# Edits to a minibinder against very short patch repair endonuclease

The target was bacterial very short patch repair endonuclease.

Target sequence: MSRSDIMRAVKRAHTGPEIIVRQAMHALGLRFRLHRRDLPGSPDIVLPRFRTVVFVHGCFWHRHPGCRYASTPKSRQKYWLPKFKGNVERDAKKEAQLRELGWRVLVIWECEARKPAELDERLRREFPGVGSARTPRHGA

Starting binder sequence: EESIEELLNKYLISSELTMKAYNVADKTLDEMEKKYKDKKEVEEAFLIKNTKDNMKLGLSKDVAALIAKAYLKEENQ

In silico complex, binder last:
Amino acid sequence: MSRSDIMRAVKRAHTGPEIIVRQAMHALGLRFRLHRRDLPGSPDIVLPRFRTVVFVHGCFWHRHPGCRYASTPKSRQKYWLPKFKGNVERDAKKEAQLRELGWRVLVIWECEARKPAELDERLRREFPGVGSARTPRHGA
Amino acid sequence: EESIEELLNKYLISSELTMKAYNVADKTLDEMEKKYKDKKEVEEAFLIKNTKDNMKLGLSKDVAALIAKAYLKEENQ
């Protein structure tokens, strides 16, 4: 592991997941805008060329299904369950509104963002042609 | 005035640390409720223990105490 790789790993441990995703997108040459007030839900990242919005969700508060970082507290559920339900419902509403406006909506979870090889592979899959001068290999 | 969610998001930057902090607080409050019958004694013992536990997560004493106090202000046990 190079010195540069070590420093990148240290930064990711202390950096919020939204910043990690933006840095990965920038490294791939993606052009994006941050937060547009004219869009429902104020998506974290907007890629107009791909008509795509991206939400970067913390796993605990946004309830990533099946995730080890989104377990439900065993006590005080009268507090937690309505709070989690409200978060999930607001997320679903924002996504539906954006899809009604013709946007593709992607969610990148905190745990996914913190795995750099998996994040890079997903970004290349979701945004064909990044990091190269080549056209997409499929018709998508 | 900041909620426990706002404080945890502000000072614990990952879902993993957030879950650890909440699980530790839940366990400590349950233990103090079994050990003491008076609500004031429970709260005092909880604040002392939970502040120390939050410091073990890497928080300063003042922030650790703030989080412990915010946990107690929740409406439900």

All structures and outcomes were computed predictions, not laboratory measurements.

Round 1. The edits were E to R at position 5 and N to L at position 9. Both old residues touched target W61, and E5 formed a salt bridge with target K83. With the starting sequence as the baseline, the pair kept predicted affinity about level and was not retained. R5 had no steady contact and L9 only grazed W61, but in a shifted pose binder E6 took over the salt bridge, perhaps compensating.

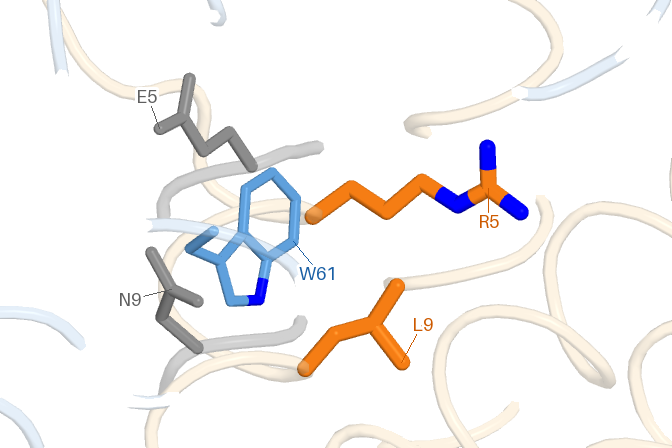
Edits at positions 5 and 9 near target W61, with the old binder overlaid on the new pose (old side chains gray, new orange, target blue). Only one of the repeated predictions is pictured each time, with dashes for its possible hydrogen bonds; the discussion ignores those that don't recur across predictions.

Round 2. M to K at position 19 replaced a helix 2 residue lying against target F60, R68, Y69 and S71. Under this edit, predicted affinity moved sharply downward. No reliable pose emerged, probably because a positive charge suited neither the aromatic rings nor the nearby arginine.

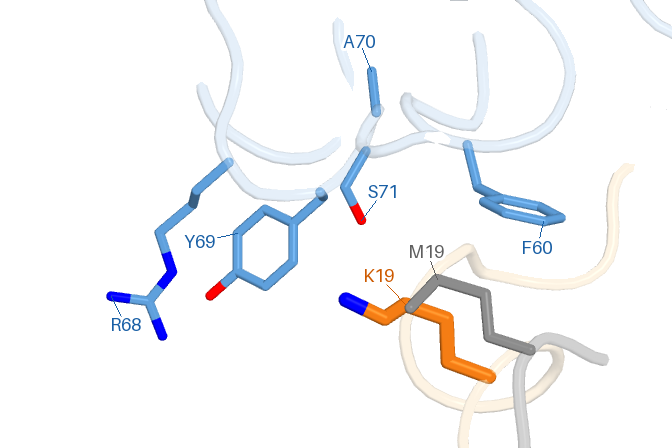
M to K at position 19, with target F60, R68, Y69, A70 and S71.

Round 3. L to Y at position 29 and E to Y at position 33 changed helix 2 residues lacking steady target contacts. With both, the binder was predicted to bind less avidly. It could not be placed with confidence, and the earlier contacts did not explain why.

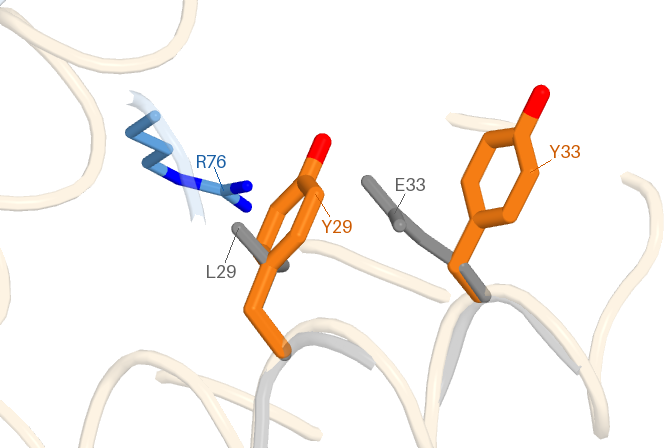
Edits at positions 29 and 33, overlaid on the earlier pose near target R76.

Round 4. L to A at position 29 shortened the same unengaged leucine. Here the edit kept modelled binding about steady. A29 only brushed target R76, suggesting a peripheral position, although the pose shifted and binder Y22 switched its hydrogen bonding from target W80 to S71.

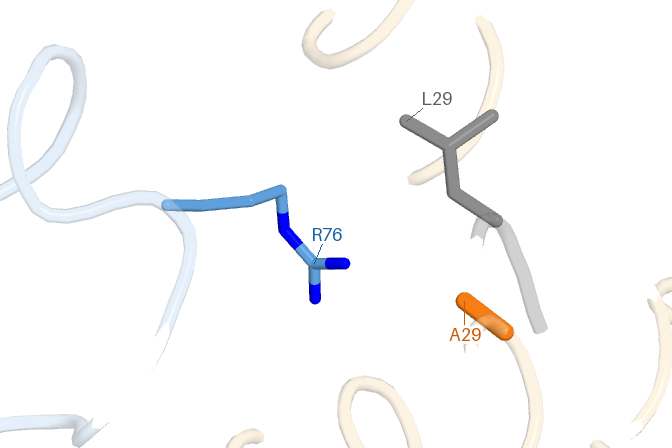
L to A at position 29, with target R76.

Round 5. The edits were N to S at position 9, E to V at position 16 and Y to Q at position 22. On the target, N9 had touched W61, E16 had touched Y69, and Y22 had met P73 and W80. Against the parent sequence, still the starting design, they greatly lowered predicted affinity. The pose was uncertain. Lost packing against aromatic rings was a plausible cause, but no edit could be singled out.

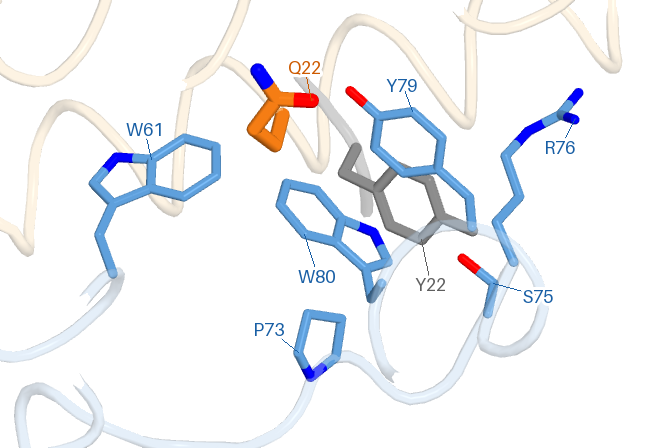
Y to Q at position 22, with target residues including P73 and W80.

Round 6. L to W at position 29 enlarged a side chain with no steady target partner. Under this edit, computed affinity hardly moved. Like alanine, tryptophan scarcely reached target R76, so size seemed to matter little there.

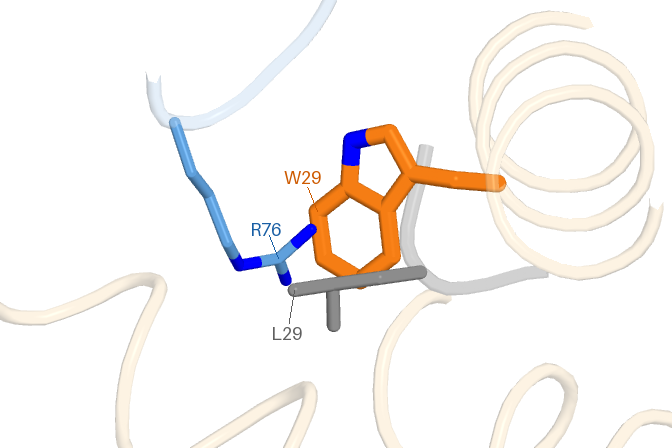
L to W at position 29, with target R76.

Round 7. E to W at position 33 accompanied N to D at position 76. Binder E33 had no steady contact, and N76 grazed target R76. With these edits, the binder was expected to bind much as before. W33 stayed unengaged and D76 remained marginal, apparently gaining little from the opposite charge of R76.

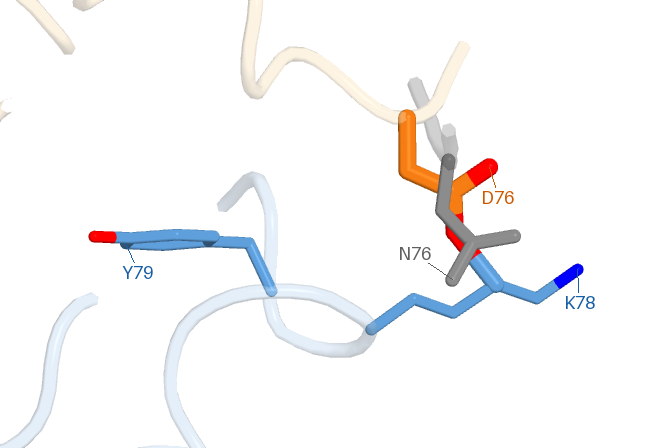
N to D at position 76, with target K78 and Y79.

Round 8. The edits were S to E at position 15 and Y to W at position 22. Binder S15 had hydrogen-bonded to target E110 and the backbone of C59 and F60, while Y22 touched target P73 and W80. Here the pair lowered predicted binding greatly, leaving no dependable pose. Glutamate may have crowded the serine site and repelled E110, though the bulkier tryptophan could also have contributed.

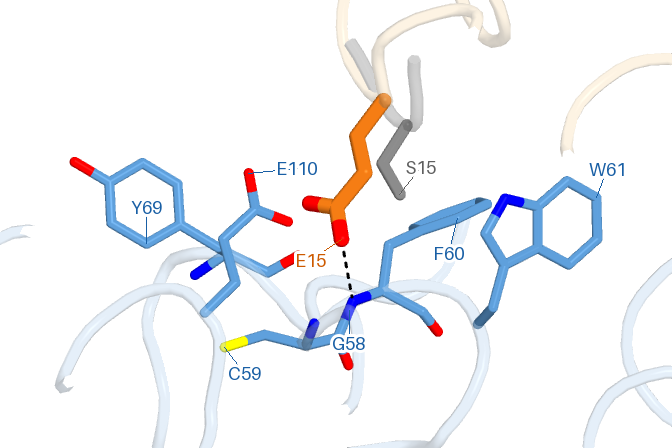
S to E at position 15, with target residues including C59, F60 and E110.

Round 9. L to F at position 8 came with D to L at position 30. Binder L8, in helix 1, rested on target W61, and D30 had no steady contact. Relative to the parent sequence, the pair raised predicted affinity and was carried forward. F8 still met W61, L30 stayed unengaged, binder E5 gained a hydrogen bond to target N87, and binder N9 lost its hold on W61. Ring-to-ring packing plausibly helped, but neither edit was tested alone.

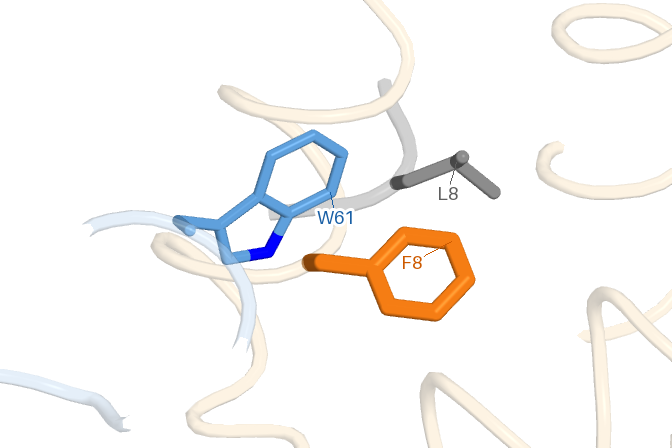
L to F at position 8, with target W61.

Round 10. E to V at position 75 replaced a helix 4 residue that lay against target R76 and formed a salt bridge with it. Under this edit, predicted affinity moved sharply upward, and the variant became the parent sequence. V75 nestled against target R76, Y79 and W80, while binder E33 picked up a salt bridge to R76. This largely aromatic patch seemed to prefer a compact nonpolar group to a carboxylate.

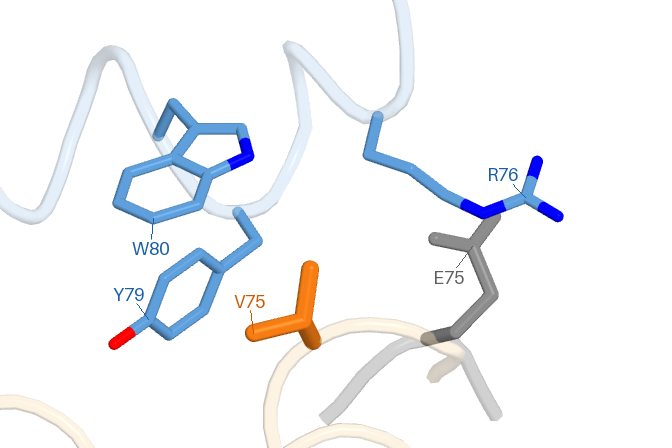
E to V at position 75, with target R76, Y79 and W80.

Round 11. The edits were I to E at position 13, a loop residue touching target R12, and T to V at position 18, which lay against target F60 and W61. With both, the binder was predicted to bind far less avidly. No trustworthy pose remained. Either lost nonpolar packing in the loop or removal of the threonine hydroxyl could have been responsible.

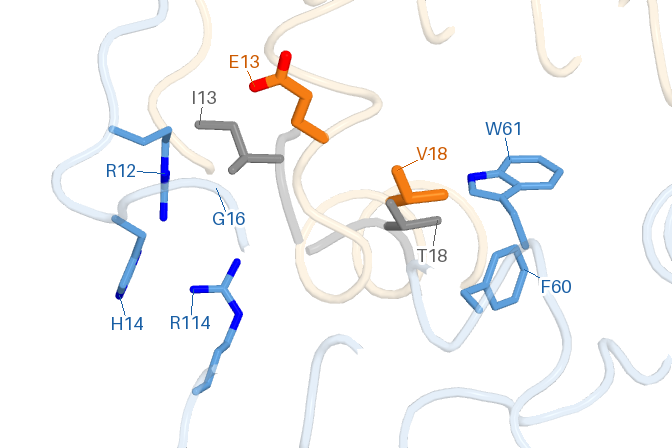
Edits at positions 13 and 18, overlaid on the earlier pose near target R12, F60 and W61.

Round 12. Y to M at position 22 removed a side chain that touched target F60, P73 and W80 and hydrogen-bonded to S71. Here the edit kept computed binding roughly steady and was not retained. M22 met only W80, but binder S15 and M19 gained contacts with target C59 and S71, respectively, possibly offsetting the loss.

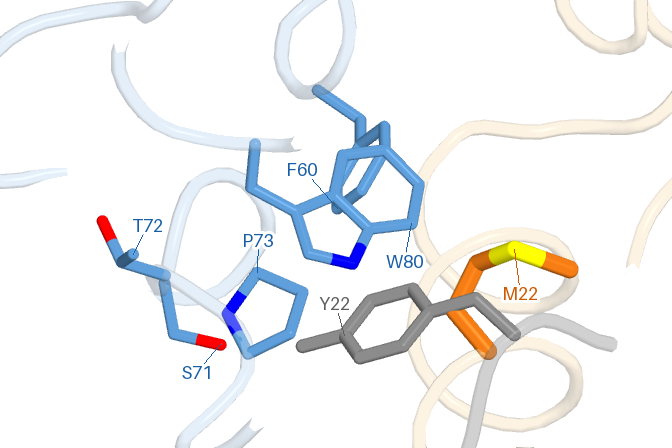
Y to M at position 22, with target F60, S71, T72, P73 and W80.

Round 13. L to I at position 17 accompanied V to Y at position 75. Binder L17 had no steady contact, whereas V75 sat against target R76, Y79 and W80. Compared with the parent sequence, the pair greatly lowered predicted affinity. I17 remained unengaged, and in a shifted pose Y75 held only R76, suggesting that its ring did not fit the valine site.

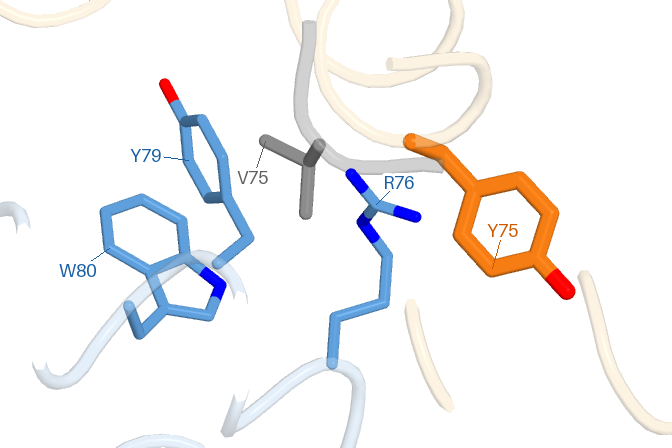
V to Y at position 75, with target R76, Y79 and W80.

Round 14. The edits were Y to M at position 22, L to Y at position 29 and L to D at position 30. Binder Y22 had contacted target F60, S71, P73 and W80, L29 now leaned on target R76, and L30 grazed target S75. Under these edits, predicted affinity moved upward, and all three entered the parent sequence. In a shifted pose, M22 touched W80 and Y29 only brushed R76. The restored D30 formed a salt bridge with R76, which also gained contacts from binder D26 and Y71. Better engagement of this arginine was a likely reason, although the credit could not be divided among the edits.

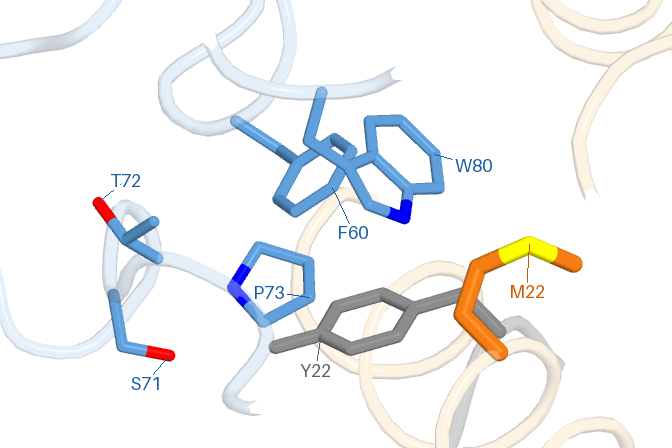
Y to M at position 22, with target F60, S71, T72, P73 and W80.

Round 15. The edits were E to Y at position 5 and F to Y at position 8. Both old residues touched target W61, and E5 also bonded to target K83 and N87. With the two tyrosines, the binder was expected to bind much less avidly. Both still met W61, but Y5 engaged neither K83 nor N87. That loss may have been the cause, though the added hydroxyl at position 8 was not tested separately.

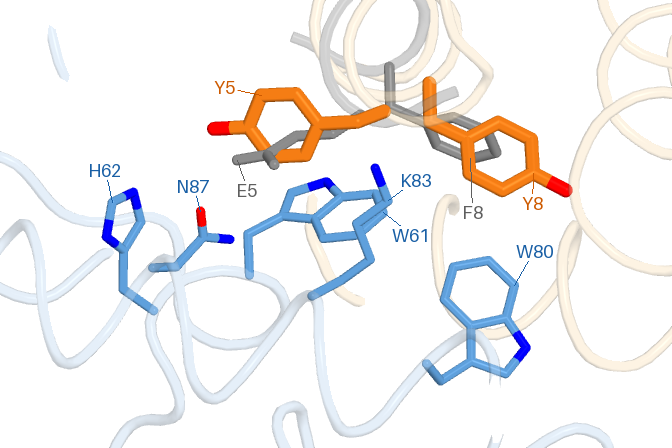
Edits at positions 5 and 8, with target residues including W61, K83 and N87.

Round 16. V to Y at position 75, now alone, replaced the valine lying against target R76, Y79 and W80. Here the edit lowered modelled binding greatly. The pose shifted, and Y75 hydrogen-bonded to R76 but lost both aromatic partners, while binder D26, Y71 and N76 lost polar links to R76. Tyrosine was probably too bulky for this site.

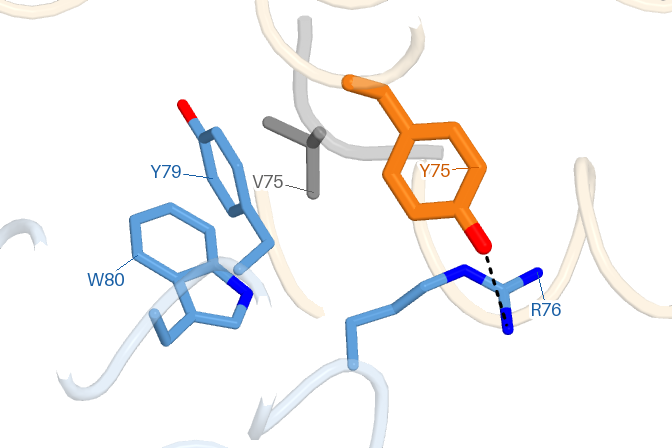
V to Y at position 75, with target R76, Y79 and W80.

Round 17. E to R at position 5 came with Y to I at position 11. Binder E5 had engaged target W61, K83 and N87, while Y11 had no steady partner. With the parent sequence as the baseline, the pair greatly lowered predicted affinity. In a shifted pose, I11 touched target A9, and R5 kept W61 but sat near target R90. Charge repulsion and the lost salt bridge were plausible causes, yet R5 had been tolerated in round 1, so context or the second edit probably mattered.

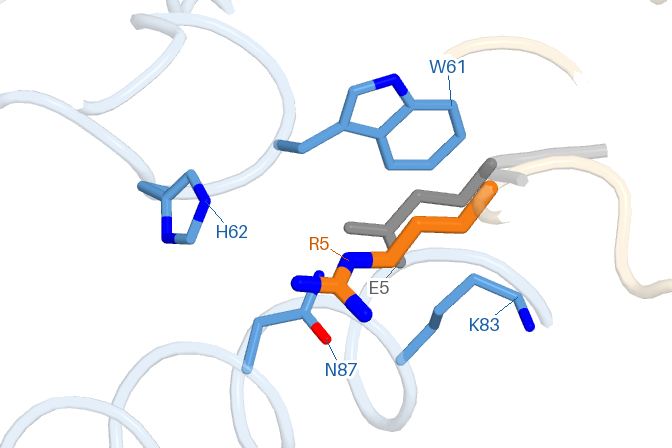
E to R at position 5, with target W61, H62, K83 and N87.

Round 18. The edits were N to Y at position 9, which by now barely reached target W61, and V to E at position 75, which touched target R76, Y79 and W80. Under this pair, predicted affinity moved steeply downward. The pose shifted, with Y9 meeting W61 and hydrogen-bonding to target H62. E75 paired with R76 and touched Y79 but not W80, and binder E5 lost target K83. Given round 10, removing valine was the likelier cause.

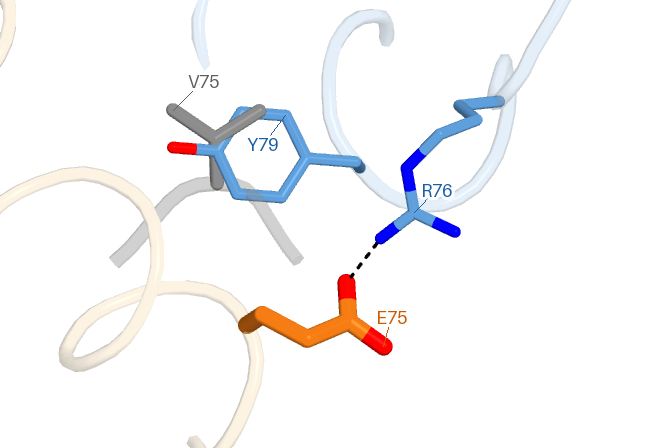
V to E at position 75 near target R76 and Y79, with the old binder overlaid on the new pose.

The best design came from round 14 and was predicted to bind far better than the start. Its net edits were L to F at position 8, Y to M at position 22, L to Y at position 29 and E to V at position 75.

Final binder sequence: EESIEELFNKYLISSELTMKAMNVADKTYDEMEKKYKDKKEVEEAFLIKNTKDNMKLGLSKDVAALIAKAYLKEVNQ

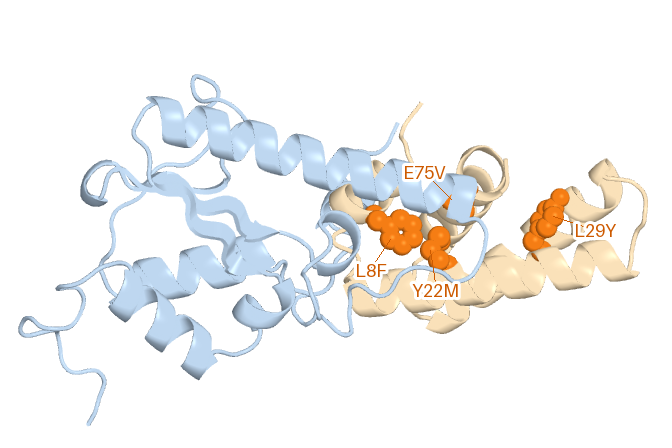
The final complex, with the target pale blue, the binder pale orange and side chains differing from the start as orange spheres.

Overall, the predictions favored covering the target's aromatic residues while pairing its basic ones with acids. Binder F8, T18 and M19 covered the surface formed by target F60, W61 and Y69, and the small, polar S15 bonded to the target backbone and E110. Either methionine or tyrosine served at position 22 against target W80. The clearest preference was for compact, nonpolar valine at position 75. The best design placed E5 against target K83, and D26 and D30 against target R76, while position 29 tolerated both small and large side chains. The predictions disfavored lysine at position 19 and tyrosine or glutamate at position 75. Combined edits also suggested caution in replacing binder E5, I13, S15, E16 or T18.